# An antibody Fv against an Alteromonas DUF3718 protein

A phenylalanine projects from a helix of the target, a DUF3718 domain-containing protein from Alteromonas. Beside it lies a loop methionine, and around the pair are arginines, lysines and aspartates. Every structure and binding outcome described here comes from computation, and none has been measured.

Target sequence: MNYFKLAGVIAALSVSSQIKAQDIQFVAADNSQETKLCVSAVNNELDTMKGQLFRMGMGDAVRRNVNRITCNDMSVAKFAHKYRAQDTFVYLNNRSAYGNKAKPSVTINDLAQTNSSDEPIIVYVSSAR

Starting Fv: VH: QVQLQESGPGLVKPSETLSLTCTVSGFISDIDLWHWVRQAPGKGLEWLGVIAGDGKTKYNTPFTSRLTISVDTSKNQFSLKLSSVTAADTAVYYCARGIAGAFEHWGQGTLVTVSS VL: EIVLTQSPDFQSVTPKEKVTITCRASQSIYSDLHWYQQKPDQSPKLLIKHANTLVSGIPSRFSGSGSGTDFTLTINSLEAEDAATYYCQQFDSGPLTFGQGTKLEIK

Predicted starting complex, target first:
Amino acid sequence: MNYFKLAGVIAALSVSSQIKAQDIQFVAADNSQETKLCVSAVNNELDTMKGQLFRMGMGDAVRRNVNRITCNDMSVAKFAHKYRAQDTFVYLNNRSAYGNKAKPSVTINDLAQTNSSDEPIIVYVSSAR
Amino acid sequence: QVQLQESGPGLVKPSETLSLTCTVSGFISDIDLWHWVRQAPGKGLEWLGVIAGDGKTKYNTPFTSRLTISVDTSKNQFSLKLSSVTAADTAVYYCARGIAGAFEHWGQGTLVTVSS
Amino acid sequence: EIVLTQSPDFQSVTPKEKVTITCRASQSIYSDLHWYQQKPDQSPKLLIKHANTLVSGIPSRFSGSGSGTDFTLTINSLEAEDAATYYCQQFDSGPLTFGQGTKLEIK
């Protein structure tokens, strides 16, 4: 319930730039704890995501869960990085094993190349262990 | 606004079971965790354990053999039982709501005295 | 288990002065540390989350810093109402642990 409310609010981040980024709406493919984590991570909801990780391991195994879960076939850190979720990316990347880490840098040109449309892009989010 | 209130006997005899209930009012989230923390007189804070709404628990190592935390979601309550108490268990007992290990909301605390 | 060691245990301070309290972790906890204030006969109150994020409603004279093993709580201009015991608490790994506390009194 709070999970879906939070995801819906964040997906409405349109900026009034005439040649800029497409709105992306992330929709959970299922109700698993892992998929909810993936959605919070990509929506840059750091406090919610930390709560989900902490609850999932009951204060233990946070790093294990960061490293065992994939979001759309990526590590959770790489998934957050791909969609520019900077706060969650930093938190996740610091707790990721080397194979699951992403470089923290993003070029300005990559951001500027997004072609816009009035229609939001729907990205379905699924998870695996 | 979440509010928590501890209730239970303030005096417990040695070797008996200390039993407390925390009543929660206000908004509850599926990521909330429900904690018990205690503080002996003149001493610091000691984390006892945690329960999730689905009944999953985790206890601090010294208490694993004596501590039981349970939840009754129909009453918005969670409870603490600490068996085989001694004078060392005399403390103020707090219940607390936690998100990501931060205790954002606390009960007012209840003093439990273990006295023969 | 992660041990948090605070310094000093006790400090008597003059109003308007800058106060610093340290918390040292026995291993890296990244920035997974919270600070609490506890006034006499009251429940603890969360001041700072994640080492440096001030909680809404807490006066801006409070700040936190540090990462890894060394953390600092700062009160930039002490008020009389800040007389309390301060605790750090880590949430990097279970069991959750608190520092032993730092008691501040007003001179």

Binder residues carry H: for the heavy chain or L: for the light chain, while target residues have no prefix. Numbering is sequential along each chain and follows no antibody scheme. Each candidate is one edit of the running best, initially the starting Fv.

## Candidate 1

Q: What is the net effect of H:I99V on binding?

A: A predicted gain. This CDR-H3 position has no lasting contact with the target as either isoleucine or the smaller valine. Elsewhere, L:Leu96 loses contact with Phe54, so the contacts do not explain the gain. The edit is carried forward.

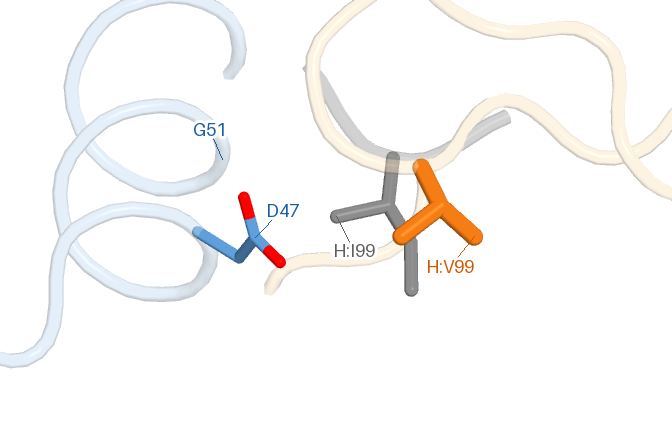
H:I99V is shown with the old side chain in gray, the new one in orange, and target residues Asp47 and Gly51 in blue. Dashes in these pictures mark polar contacts in a single prediction; the text follows the consensus of the predictions, so the two can differ.

## Candidate 2

Q: Which direction does binding move with L:D32S?

A: Sharply downward, by prediction. L:Asp32 in CDR-L1 forms a salt bridge with Arg95, and the serine variant cannot be placed reliably on the target. A short, neutral side chain is probably a poor substitute for that charge. The aspartate stays.

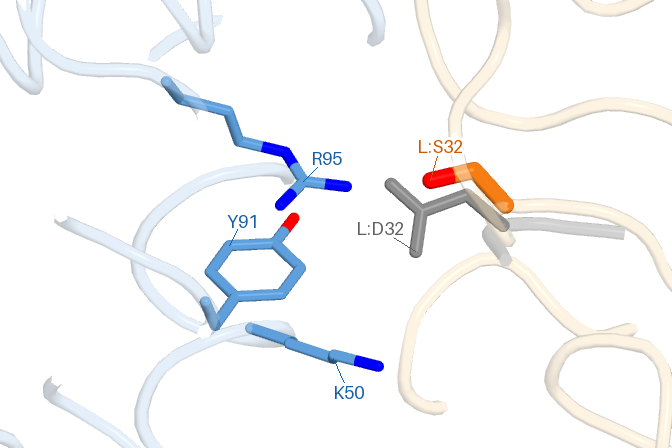
L:D32S is overlaid on the earlier design's pose, with Lys50, Tyr91 and Arg95.

## Candidate 3

Q: Is H:A52T expected to enhance or reduce affinity?

A: It is expected to reduce it greatly. H:Ala52 in CDR-H2 rests against Arg55 and Met58. With threonine, no dependable binding pose emerges, perhaps because a branched side chain crowds this spot. The edit is dropped.

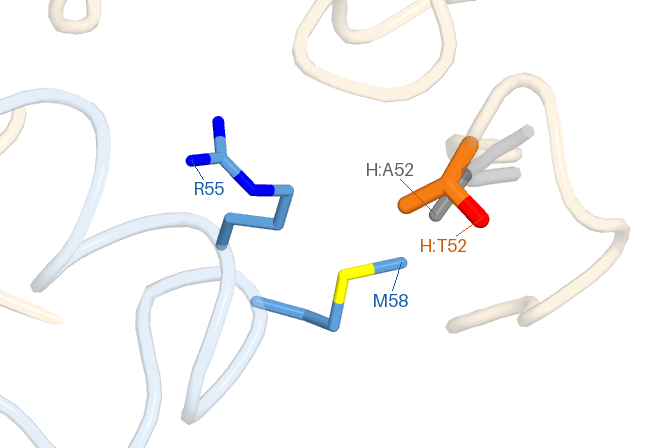
H:A52T is shown with Arg55 and Met58.

## Candidate 4

Q: Could L:F91I weaken the interaction with the target?

A: Yes, it is predicted to. L:Phe91 in CDR-L3 lies against Phe54, which isoleucine only grazes. L:Leu96 regains contact with Phe54, while H:Ala52 loses Arg55. A broad aromatic ring seems to cover the target's ring better, and the edit is set aside.

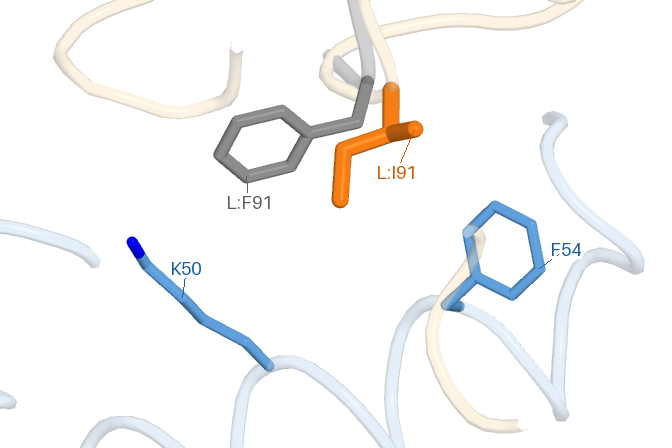
L:F91I is shown with Lys50 and Phe54.

## Candidate 5

Q: Hypothetically, would L:Y30G make binding worse or better?

A: Far worse, as modelled. L:Tyr30 in CDR-L1 leans on Arg63, and with glycine the binder's placement becomes uncertain. Losing the ring removes packing surface, and glycine may also loosen the loop. The running best is unchanged.

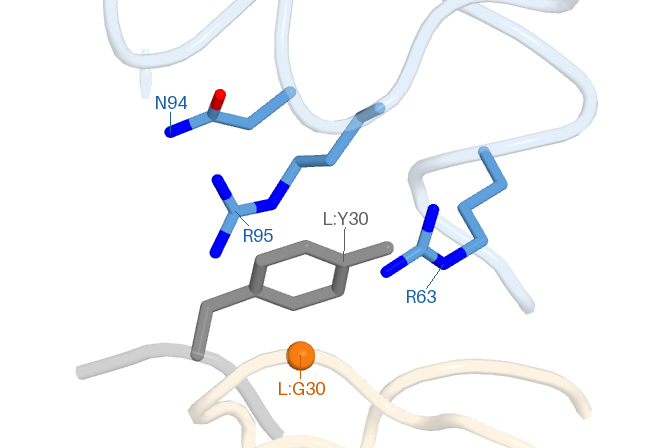
L:Y30G is shown with Arg63, Asn94 and Arg95.

## Candidate 6

Q: What is the net effect of giving the running best H:K56M?

A: Essentially none is predicted. H:Lys56 in CDR-H2 touches Met58 but sits near the like charge of Arg55. Methionine keeps the contact and removes the charge, while H:Ile31 reaches Gln52 and L:Phe91 reaches Met58 and Gly59. These seemingly helpful changes bring no clear benefit, so lysine stays.

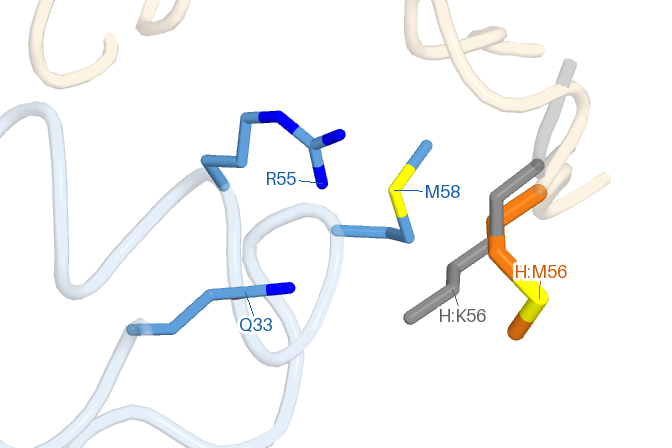
H:K56M is shown with Gln33, Arg55 and Met58.

## Candidate 7

Q: Which way does binding move with H:D54G?

A: Steeply downward in the prediction. H:Asp54 in CDR-H2 makes a salt bridge with Arg55, and the glycine variant has no trustworthy pose. The lost charge, a more flexible loop, or both could be responsible. The edit is dropped.

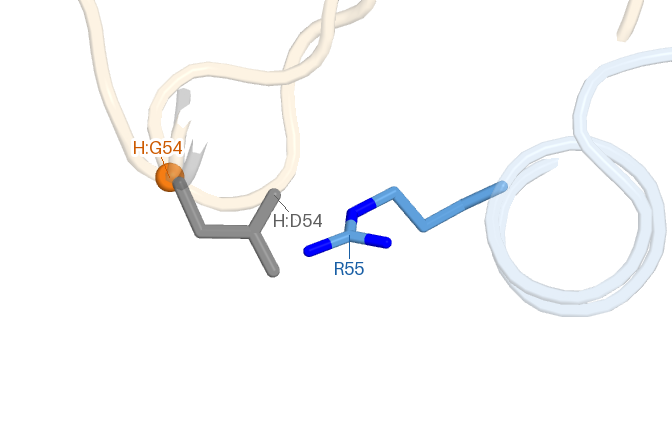
H:D54G is overlaid on the earlier design's pose, with Arg55.

## Candidate 8

Q: Is L:D92G expected to be affinity-enhancing or affinity-reducing?

A: It is expected to be strongly reducing. L:Asp92 in CDR-L3 pairs with Arg63 through a salt bridge. Glycine cannot do so, and the modelled complex becomes unreliable, suggesting that this charge pair helps position the light chain. The aspartate is retained.

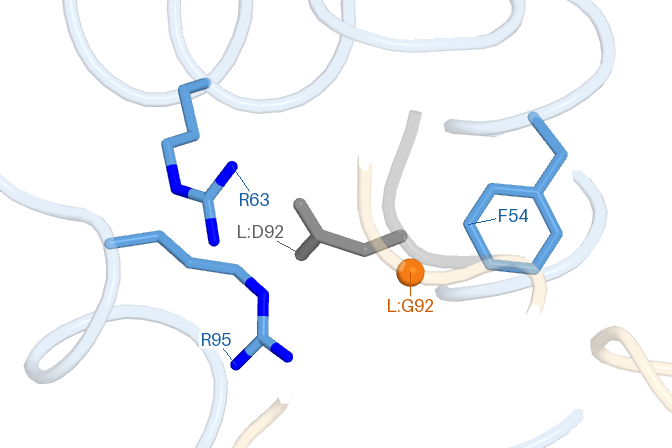
L:D92G is shown with Phe54, Arg63 and Arg95.

## Candidate 9

Q: Could L:F91W weaken the interaction with the target?

A: Unlikely, as it is predicted to strengthen it. L:Phe91 contacts only Phe54, whereas tryptophan spans Phe54, Met58 and Gly59. Together with the isoleucine result, this suggests that the hydrophobic patch rewards a larger aromatic surface.

Other contacts shift too. H:Ile31 gains Thr48 and Gln52, and H:Ala100 gains Asp47, while H:Leu33 loses Arg55, H:Lys58 loses Met58 and L:Tyr30 loses Arg63. This candidate becomes the running best.

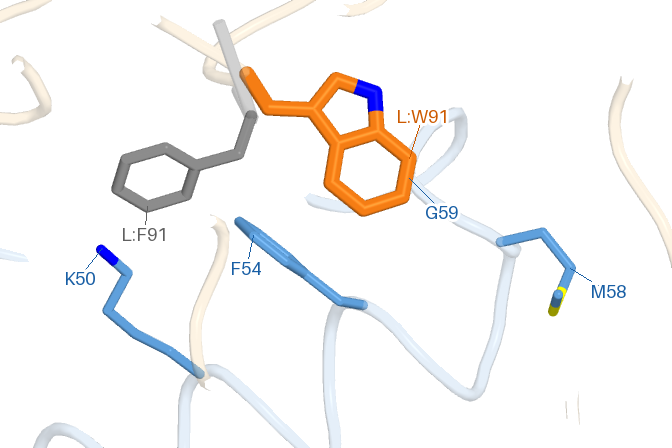
L:F91W is shown with Lys50, Phe54, Met58 and Gly59.

## Candidate 10

Q: Would L:N52S make this binder worse or better?

A: Neither, by prediction. This CDR-L2 position has no persistent target contact as asparagine or serine, which may be why it tolerates the swap. H:Leu33 regains Arg55 without evident benefit. The edit is not kept.

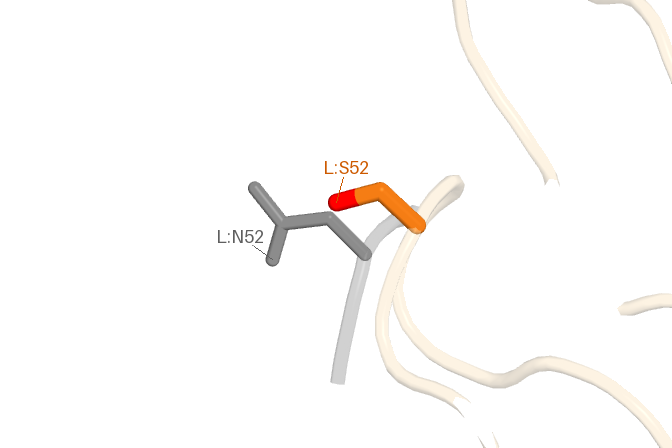
L:N52S is shown with no target residue near enough to draw.

## Candidate 11

Q: What is the net effect of L:Y30G now that the running best carries L:Trp91?

A: A predicted loss in binding. Here L:Tyr30 lies against Asn94 and Arg95 and hydrogen-bonds to the Asn94 backbone, whereas glycine just brushes Arg95. The penalty is smaller than in candidate 5, but tyrosine appears useful in both settings, and it stays.

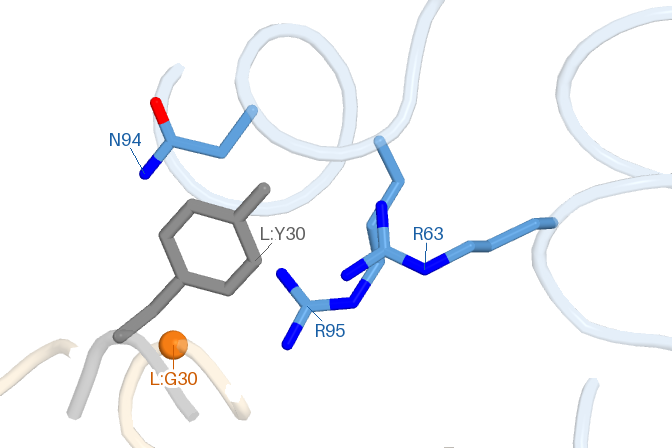
L:Y30G is shown with Arg63, Asn94 and Arg95.

## Candidate 12

Q: Which direction does binding move with H:A100Y?

A: Downward, as computed. H:Ala100 in CDR-H3 nestles against Asp47 and Lys50, with a backbone hydrogen bond to Lys50. Tyrosine keeps the packing but loses that bond, and L:His50 loses both its hydrogen bond to Asp47 and its packing against Lys50.

The bulky ring may push these partners apart, costing more than is saved when H:Glu104 no longer sits near the like-charged Asp47. Alanine stays.

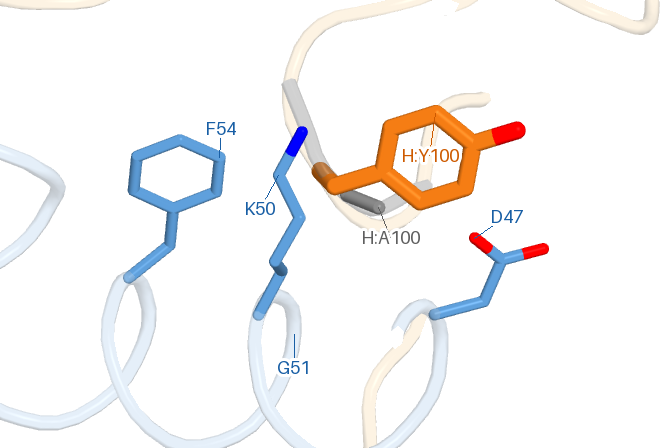
H:A100Y is shown with Asp47, Lys50, Gly51 and Phe54.

## Candidate 13

Q: Is H:I31Q expected to enhance or reduce affinity?

A: It is expected to do neither. H:Ile31 in CDR-H1 touches Thr48, Gly51 and Gln52, and glutamine keeps only Gln52. H:Leu33 regains Arg55, while L:His50 loses its Asp47 hydrogen bond and Lys50 packing. The lost contacts may be minor or compensated. The running best is unchanged.

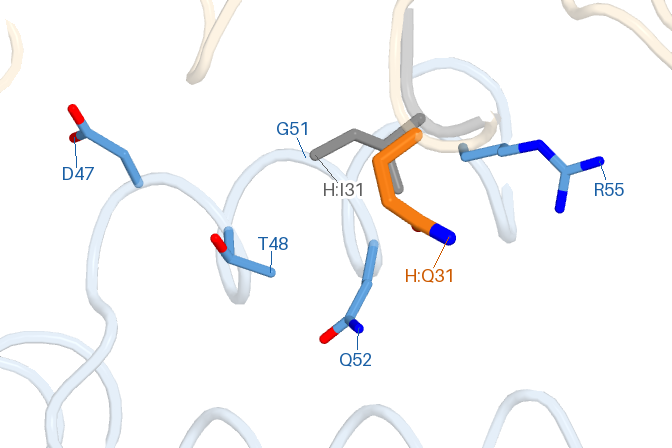
H:I31Q is shown with Asp47, Thr48, Gly51, Gln52 and Arg55.

## Candidate 14

Q: Could L:D32Y weaken the interaction?

A: Yes, severe weakening is predicted. In the running best, L:Asp32 forms salt bridges with both Lys50 and Arg95. Tyrosine lies against those residues and Tyr91 but offers no charge. Asp47 also loses its salt bridge with L:Lys49 and its contact with H:Ala100.

H:Leu33 regains Arg55, H:Lys58 regains Met58, and H:Glu104 is no longer close to Asp47, but these changes do not compensate. Since serine also fares badly, negative charge is probably what matters here. The edit is dropped.

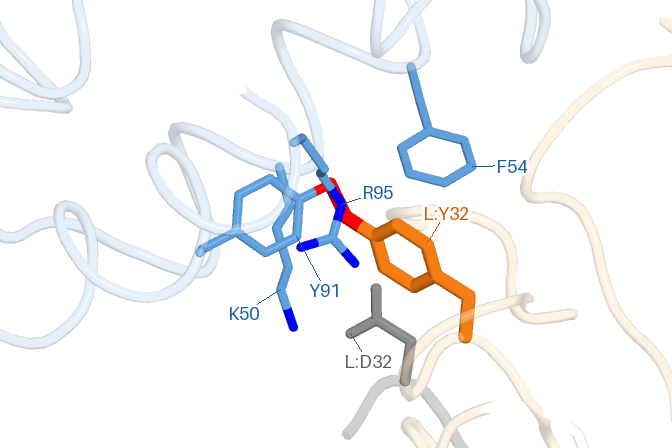
L:D32Y is shown with Lys50, Phe54, Tyr91 and Arg95.

## Candidate 15

Q: Hypothetically, would H:V50Q make binding worse or better?

A: Much worse, as modelled. H:Val50 in CDR-H2 sits against Met58, and the glutamine variant cannot be positioned with confidence. A longer, polar side chain probably fits poorly at this nonpolar contact. Valine stays.

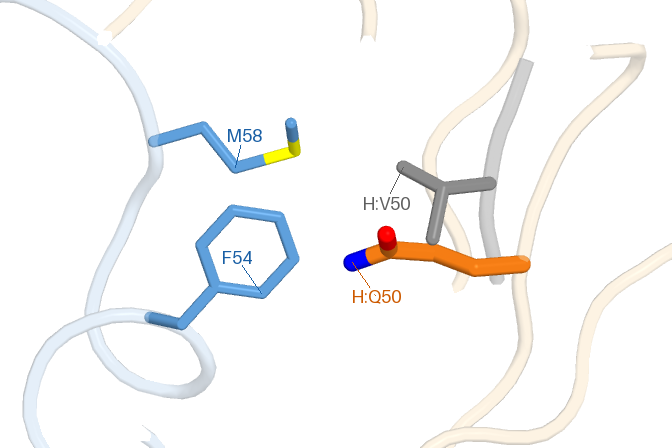
H:V50Q is shown with Phe54 and Met58.

## Candidate 16

Q: What is the net effect of H:A102Y on binding?

A: A predicted gain. H:Ala102 in CDR-H3 makes no consistent target contact, whereas tyrosine reaches Asp47, packing against it and forming a hydrogen bond. That added reach plausibly explains the gain.

Meanwhile, Arg55 trades its salt bridge with H:Asp54 for one with H:Asp30 and gains packing from H:Ile31 and H:Leu33. H:Glu104 no longer sits near Asp47, and L:His50 loses its packing against Lys50. The edit is carried forward.

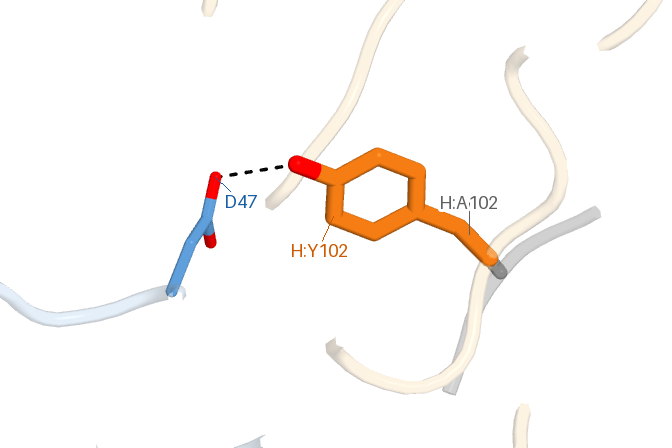
H:A102Y is shown with Asp47.

## The resulting design

Candidate 16 is the overall best, combining H:I99V, L:F91W and H:A102Y. It is predicted to bind far better than the starting Fv, and its interface is modelled with confidence.

Final Fv: VH: QVQLQESGPGLVKPSETLSLTCTVSGFISDIDLWHWVRQAPGKGLEWLGVIAGDGKTKYNTPFTSRLTISVDTSKNQFSLKLSSVTAADTAVYYCARGVAGYFEHWGQGTLVTVSS VL: EIVLTQSPDFQSVTPKEKVTITCRASQSIYSDLHWYQQKPDQSPKLLIKHANTLVSGIPSRFSGSGSGTDFTLTINSLEAEDAATYYCQQWDSGPLTFGQGTKLEIK

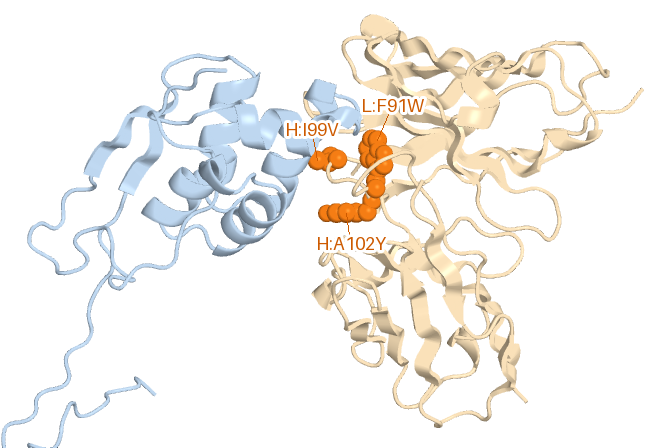
The whole final complex shows the target in pale blue and the binder in pale orange, with side chains that differ from the start as orange spheres.

## What this target wants from a binder

The predictions favor a large aromatic residue at L:91, with tryptophan covering Phe54, Met58 and Gly59. Compact nonpolar residues suit the contact with Met58, notably H:Val50 and H:Ala52.

Around this patch, they favor complementary charges: L:Asp32 for Lys50 and Arg95, and L:Asp92 for Arg63 and Arg95. Aspartate is also preferred over glycine at H:54, although H:Asp30 supplies the Arg55 salt bridge in the final model.

Tyrosine is favored at L:30, against Asn94 and Arg95, and at H:102, where it reaches Asp47. Nearby H:100 does better with alanine, and H:99 prefers valine to isoleucine for reasons the contacts leave open. H:31, H:56 and L:52 each tolerate the one alternative tried.

The predictions argue against removing the interface aspartates at L:32, L:92 and H:54, stripping the rings from L:30 or L:91, and putting larger, more polar side chains at H:50, H:52 or H:100.